# Mutating a minibinder against a FAS1 domain-containing protein

The binder covers a mixed surface on the FAS1 domain-containing protein from Oecophyllibacter saccharovorans: exposed strands, a glycine-rich loop, and helices bearing aromatic and charged side chains. All structures and binding effects described here come from computation, not experiment.

Target sequence: MLPLLAGCTTNGQKPEPPNRQNLTLVRPSDVARLLPEETSLRRQYHPPLPRAGRVAPDSRVAYEAIPNMSYADNSLDDNLAGSIELADYYTMAVKAGWQRWLQGGGPYTVLAMPNQQIEALSRSWPGQGMLDPVNHQRLKFFIGQTILVGKWTPHHLRKELATPEARRAGGVIQTRTLTGEPVSLRLLPGDVIQISNREGSLRIGRRGYKQSNGVFYVTDRELY

Starting binder, 63 residues: QISISLFEAKGLTPNTFIDGLRLYKEFNGEEEFLKMKEKLIEIARKRFADEDFDPDKIDFEKL

Predicted complex (target, then binder):
Amino acid sequence: MLPLLAGCTTNGQKPEPPNRQNLTLVRPSDVARLLPEETSLRRQYHPPLPRAGRVAPDSRVAYEAIPNMSYADNSLDDNLAGSIELADYYTMAVKAGWQRWLQGGGPYTVLAMPNQQIEALSRSWPGQGMLDPVNHQRLKFFIGQTILVGKWTPHHLRKELATPEARRAGGVIQTRTLTGEPVSLRLLPGDVIQISNREGSLRIGRRGYKQSNGVFYVTDRELY
Amino acid sequence: QISISLFEAKGLTPNTFIDGLRLYKEFNGEEEFLKMKEKLIEIARKRFADEDFDPDKIDFEKL
């Protein structure tokens, strides 16, 4: 048991009863009850749509806040492991053997997916879903294709796009997924990042969650 | 199978190169990995010539 002294608790309080934890979409309301302005947390976690004429991410979940705090001095592994909203994505990444890279020095860019999307995709896969042994190799590639080499924030993209090579390439940076597939990165107005391959593209929000070894973004869209 | 072109990624660092070698070995197998050793070292020499990183000191047997 933690001491009763103020400031000695590092885990953000004792967990609430299980039924309160099962109200995950209202778990920000538990944090909001501890804060003076519940509506301020709502606006912070669910930003308004961009103004007219501005480019927006193509994923509705890019506007939703992640309830748990993302600490920039923690690794991708630490922060994804602590996320209730990304728990299924993290579980799949660990089961597919990617945890070592999330723990490593990186840097990497992770396109994390919320639980609802992972569960829907798993139901669409053969057999018993993503964790069925028939799908093991497929899952390994699926998760690996969501992890990009390099730390791609709007800041880093602007620096790289200022090079003569990037200008000659039409404002495009080429990197790769951890499974080696080429992806193109473009910075759109409003710091929206467009990620493209031969099969399609998606746009992620300007809010990346910076980590000691990379950055993660939340999306409910697939690139592959 | 993971293509050697993984090592063409923009944003690759000496650290992610080492991580990439582990991935290459895991996906392609030890025989293919060791067969490609000299090419992988050459890629690193060219890519990281200005870095404090010596690819000739990589212990391919311990990856």

The binder's first helix and the loop after it lie along target residues Ile173 to Gly180 and reach Val149 and Trp152. Its second helix crosses the target's Gly105 to Tyr108 segment and continues toward Trp98, Trp101 and Phe141. Each trial mutates the current lead, the best design up to that point.

## Trial 1: E38P

The binder with E38P should bind the target more tightly than the starting design. Position 38 lies in the binder's third helix, and neither glutamate nor proline makes a lasting contact with the target. Elsewhere, binder Lys10 stops packing against target Thr175, which hardly explains a gain. Proline restricts the backbone and may act through the binder's own fold. The mutation is carried forward.

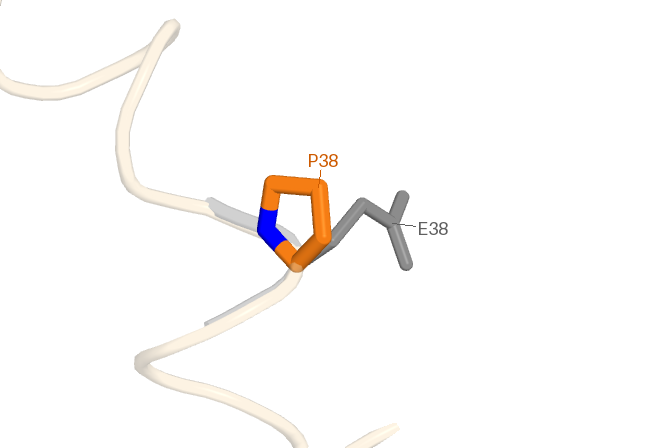
E38P with the old binder superposed on the new pose and no target residue near enough to draw; close-ups show the old side chain in gray, the new in orange and target residues in blue. These views use one predicted model apiece and draw its polar contacts as dashes; the description keeps to bonds found in a majority of the models.

## Trial 2: F53M

Given F53M, the variant is expected to fall short of the current lead in binding. Neither side chain at this binder loop position engages the target steadily, so the contacts offer no explanation. Perhaps the rigid ring supports the binder's fold better than a flexible methionine. Phe53 stays.

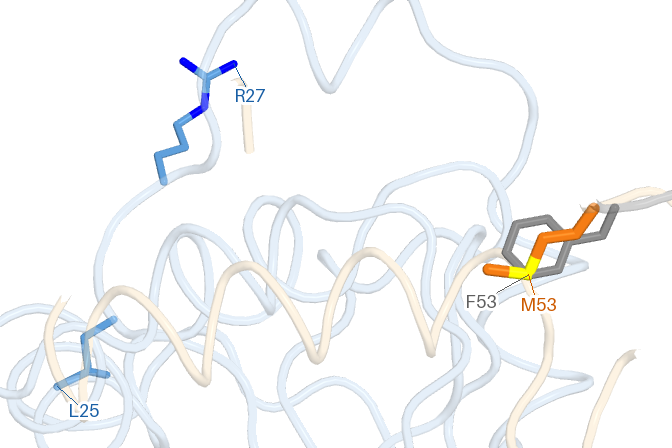
F53M, with target Leu25 and Arg27.

## Trial 3: L12H

Predicted affinity goes up with L12H. In the loop between the binder's first two helices, Leu12 packs against target Val149, and histidine does the same. With no new partner, the cause is uncertain, though a flat, partly polar ring may suit a site that is only partly buried. His12 joins Pro38 in the lead.

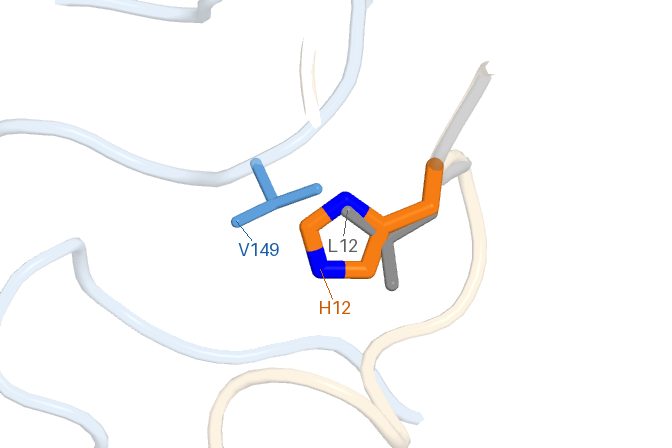
L12H, with target Val149.

## Trial 4: T16L

The binder with T16L should bind far more weakly than the current lead. Thr16, in the binder's second helix, rests on target Gly106, Pro107 and Tyr108. With leucine, the complex can no longer be modelled with confidence. A helix lying this close to the target's backbone probably has little room for a larger side chain. Thr16 is retained.

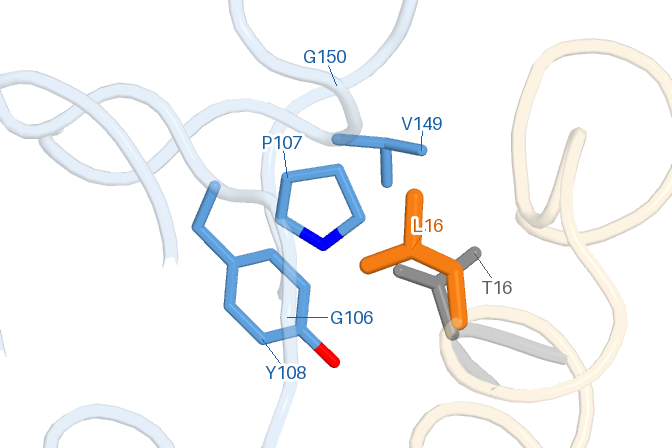
T16L superposed on the lead's pose, with target Gly106, Pro107, Tyr108, Val149 and Gly150.

## Trial 5: N15T

With N15T, the variant is expected to trail the current lead in binding. Asn15, in the second helix, packs on target Gly105 and hydrogen-bonds to the backbone of Gly106. Threonine keeps the packing but loses the bond, presumably because its hydroxyl cannot reach as far as the amide. Binder Asp19 also loses its hydrogen bond and packing with target Tyr108. A new salt bridge from binder Lys10 to target Glu165 is apparently too little to compensate, and Asn15 stays.

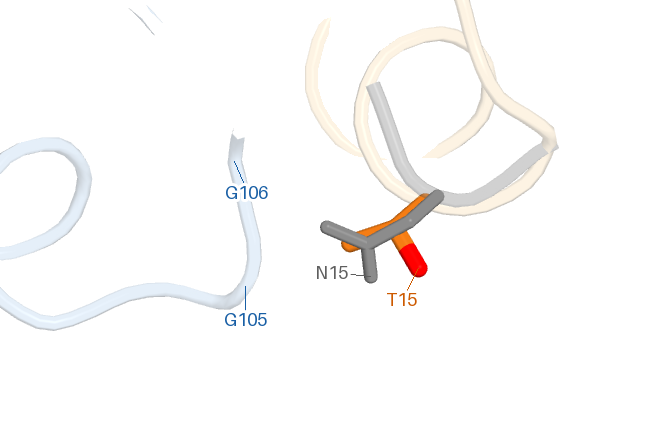
N15T, with target Gly105 and Gly106.

## Trial 6: T16Q

Predicted affinity drops sharply with T16Q. Where threonine sits against target Gly106, Pro107 and Tyr108, glutamine leaves the binder without a reliable placement. Since a polar replacement fares as poorly as leucine, size looks a likelier problem than hydrophobicity. The lead is unchanged.

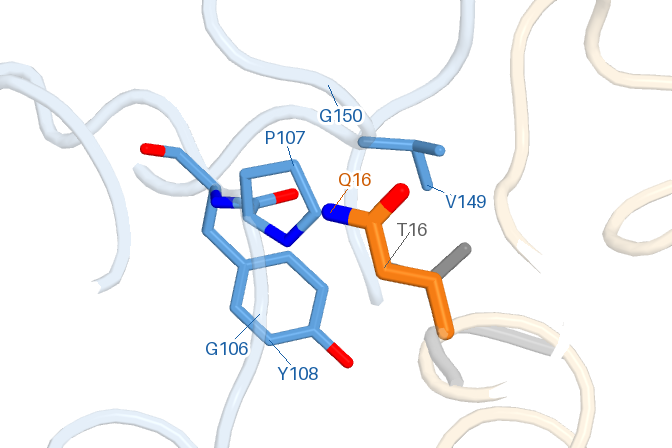
T16Q superposed on the lead's pose, with target Gly106, Pro107, Tyr108, Val149 and Gly150.

## Trial 7: K10L

The binder with K10L should hold the target much less tightly than the current lead. From the binder's loop, Lys10 packs along target Trp152 and Ile173 and forms a salt bridge with Glu160, while backbone hydrogen bonds tie it to Gln174 and Thr175. The leucine variant yields no trustworthy complex. Leucine supplies hydrocarbon, but it lacks the reach and charge that seem to anchor this loop. Lys10 remains.

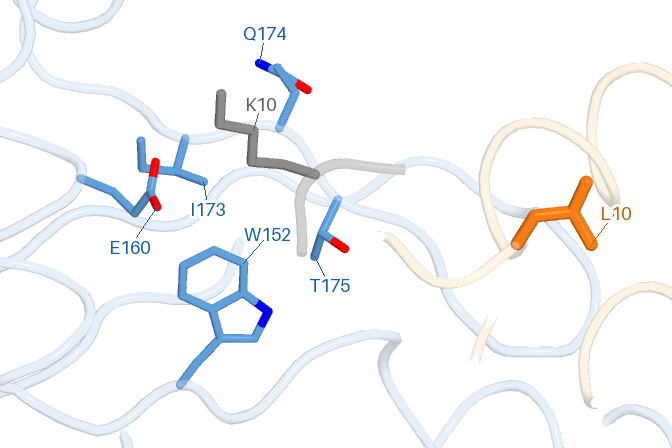
K10L superposed on the lead's pose, with target Trp152, Glu160, Ile173, Gln174 and Thr175.

## Trial 8: T13M

Given T13M, the variant is expected to fall far below the current lead in binding. Thr13, in the same binder loop, only grazes target Gly106 and Pro107, yet methionine leaves the docking uncertain. So light a contact does not account for the loss. Methionine may crowd the target, or threonine may help shape the turn into the second helix. Thr13 is kept.

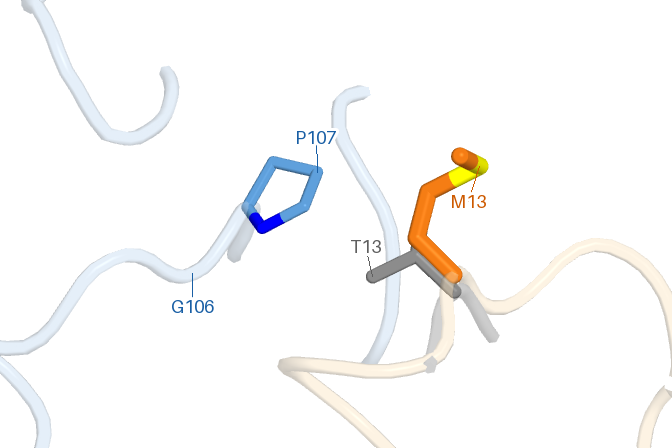
T13M superposed on the lead's pose, with target Gly106 and Pro107.

## Trial 9: D19Q

Predicted affinity stays about level with D19Q. Asp19, in the second helix, packs against target Trp101 and Tyr108, hydrogen-bonds to Tyr108, and makes a backbone hydrogen bond with Trp101. Glutamine preserves only the backbone bond. Aspartate's side-chain contacts therefore seem to contribute little on balance, which also points to the lost Gly106 bond as the likelier cost in N15T. The mutation is not adopted.

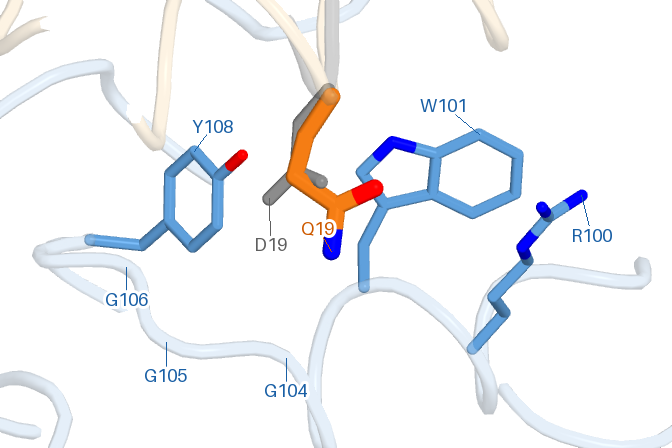
D19Q, with target Arg100, Trp101, Gly104, Gly105, Gly106 and Tyr108.

## Trial 10: T16I

The binder with T16I should bind much more weakly than the current lead. Isoleucine shares threonine's branch at the beta carbon, yet it gives no dependable arrangement against target Gly106, Pro107 and Tyr108. Leucine, glutamine and isoleucine are all larger than threonine, consistent with a tight space, although each also removes its hydroxyl. Thr16 stays.

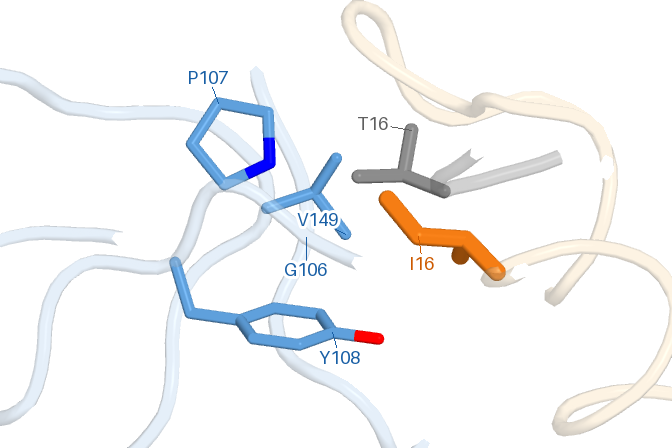
T16I, with target Gly106, Pro107, Tyr108 and Val149.

## Trial 11: D19E

With D19E, the variant is expected to surpass the current lead in binding. Glutamate gives up aspartate's packing on target Trp101 but keeps the backbone bond to it, along with both the packing and the hydrogen bond at Tyr108. It now also packs on Gly104 and hydrogen-bonds to the backbone of Gly105 and Gly106. Elsewhere, binder Lys10 gains a salt bridge to target Glu165.

The extra methylene probably brings the carboxylate within reach of the glycine loop's exposed amides. Glutamine is just as long and brings no predicted gain, so length and charge appear to be needed together. Glu19 enters the lead.

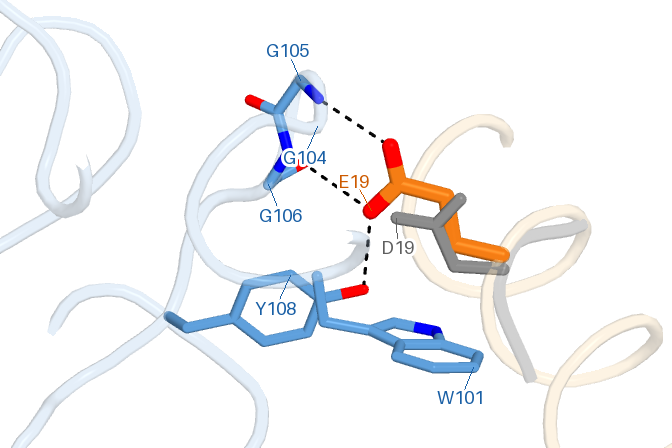
D19E, with target Trp101, Gly104, Gly105, Gly106 and Tyr108.

## Trial 12: E8D

Predicted affinity rises with E8D. Glu8, in the first helix, forms a salt bridge with target Arg176 in the starting design but has no persistent contact in the current lead. Aspartate just brushes Arg176, while binder Glu19 loses its bond to the backbone of target Gly106. The shorter acid may hold its charge more steadily near the arginine, but these contacts do not clearly explain the gain. Asp8 is carried forward.

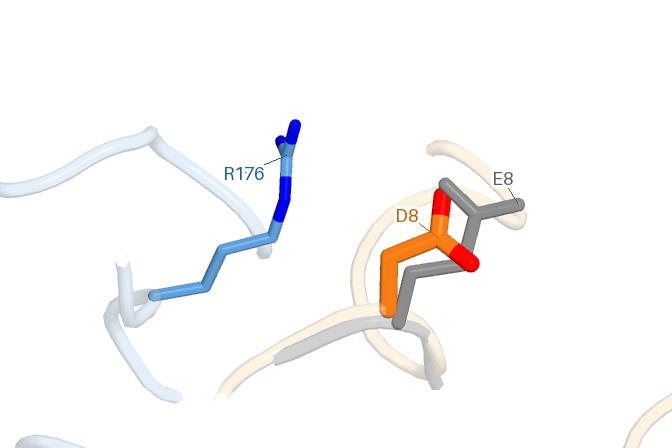
E8D, with target Arg176.

## Trial 13: A9S

The binder with A9S should bind less tightly than the current lead. Ala9, in the loop, nestles against target Val149, Thr175 and Arg176. Serine keeps that packing and adds hydrogen bonds to Thr175 and the backbone of Arg176, while binder Ser5 trades packing on Arg176 for a hydrogen bond. More bonds need not help: stripping water from a hydroxyl in this snug site may cost more than they repay. Ala9 is retained.

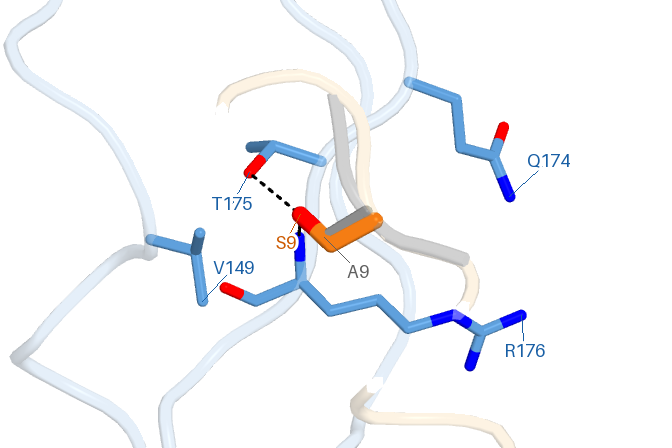
A9S, with target Val149, Gln174, Thr175 and Arg176.

## Trial 14: K10R

Given K10R, the variant is expected to lag far behind the current lead in binding. Lys10 by now packs on target Trp152, Ile173 and Gln174 and pairs with both Glu160 and Glu165. Arginine preserves the charge, but no convincing complex emerges. Its broad guanidinium group may not fit where lysine's slender chain does. Lys10 stays.

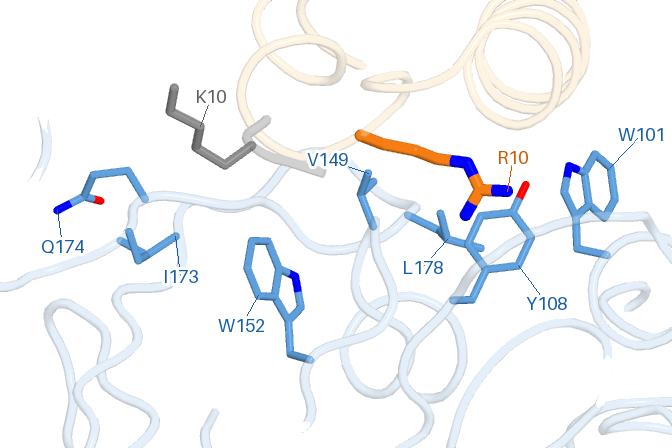
K10R superposed on the lead's pose, with target Trp101, Tyr108, Val149, Trp152, Ile173, Gln174 and Leu178.

## Trial 15: K10H

Predicted affinity falls steeply with K10H, and the binder's position on the target becomes uncertain. Histidine is shorter than lysine and mostly neutral, so it is poorly equipped to pass target Trp152 and pair with Glu160 and Glu165. Taken with leucine and arginine, this suggests that the site selects for shape as well as charge. The lead keeps its lysine.

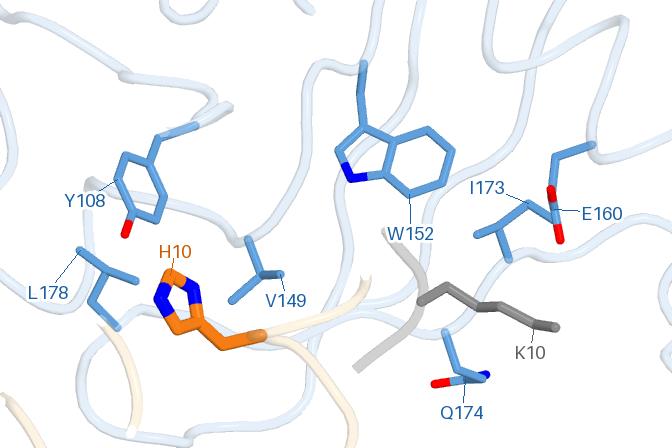
K10H superposed on the lead's pose, with target Tyr108, Val149, Trp152, Glu160, Ile173, Gln174 and Leu178.

## Trial 16: S5Q

The binder with S5Q should bind about as well as the current lead. Ser5, in the first helix, packs on target Arg176 and makes a backbone hydrogen bond with it. Glutamine keeps both and adds a side-chain hydrogen bond. That bond joins flexible groups that probably compete with water, which could explain why it adds so little. Ser5 remains.

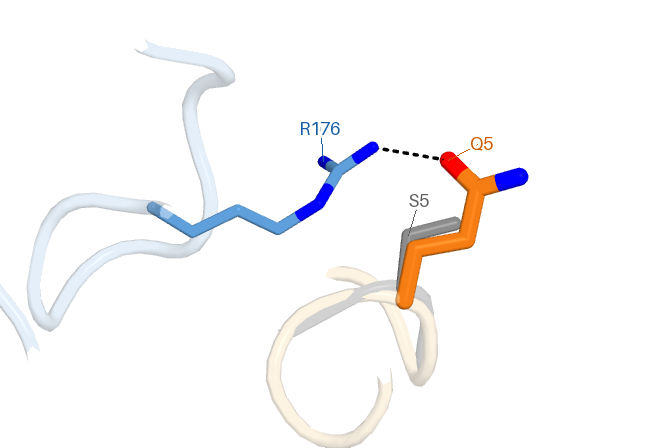
S5Q, with target Arg176.

## Trial 17: H12K

With H12K, the variant is expected to bind far less well than the current lead. His12 packs against target Val149, whereas lysine gives no well-defined docking. Leucine and histidine both hold this contact, so a long, fully charged side chain is probably a poor match for the nonpolar valine. His12 is kept.

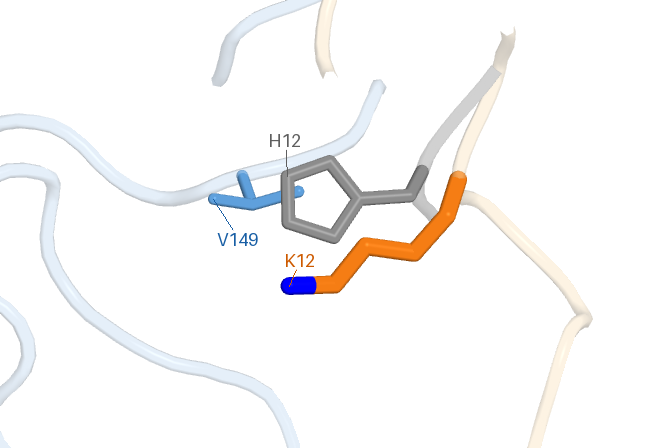
H12K superposed on the lead's pose, with target Val149.

## The best design

The best design is the lead from trial 12, carrying E8D/L12H/D19E/E38P. It is predicted to bind far better than the starting design, with a confidently modelled interface.

Final sequence: QISISLFDAKGHTPNTFIEGLRLYKEFNGEEEFLKMKPKLIEIARKRFADEDFDPDKIDFEKL

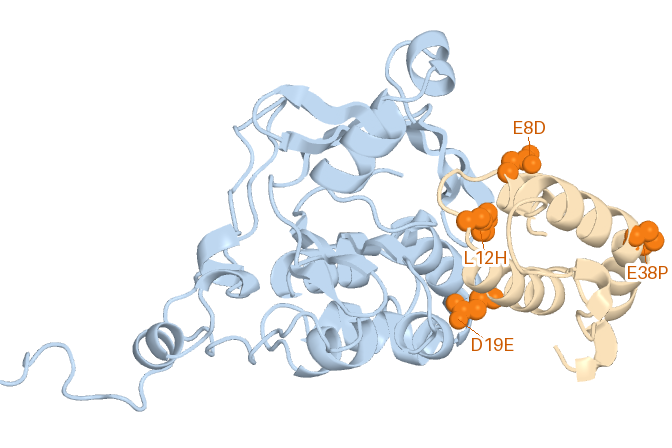
The final complex, with the target in pale blue, the binder in pale orange and side chains that differ from the start as orange spheres.

## What this target wants from a binder

Along the target's strands, the predictions favor lysine at binder position 10, lying against Trp152 and reaching Glu160 and Glu165. Beside it they prefer alanine to serine at 9, and histidine at 12 against target Val149. At the target's glycine loop they favor a compact threonine at 16, with asparagine at 15 and glutamate at 19 bonding to exposed backbone. Asp8, Pro38 and Phe53 are also preferred in the binder, for reasons the contacts leave open.

Binder Leu6, Leu23 and Phe27 supply hydrophobic packing across target Leu178, Trp98, Trp101 and Phe141, and binder Glu26 pairs with target Lys140, though none of these positions is varied here.

The predictions argue most strongly against larger side chains at 13 and 16, lysine at 12, and replacing Lys10, even with arginine. Added hydrogen bonds at 5 and 9 bring no expected benefit.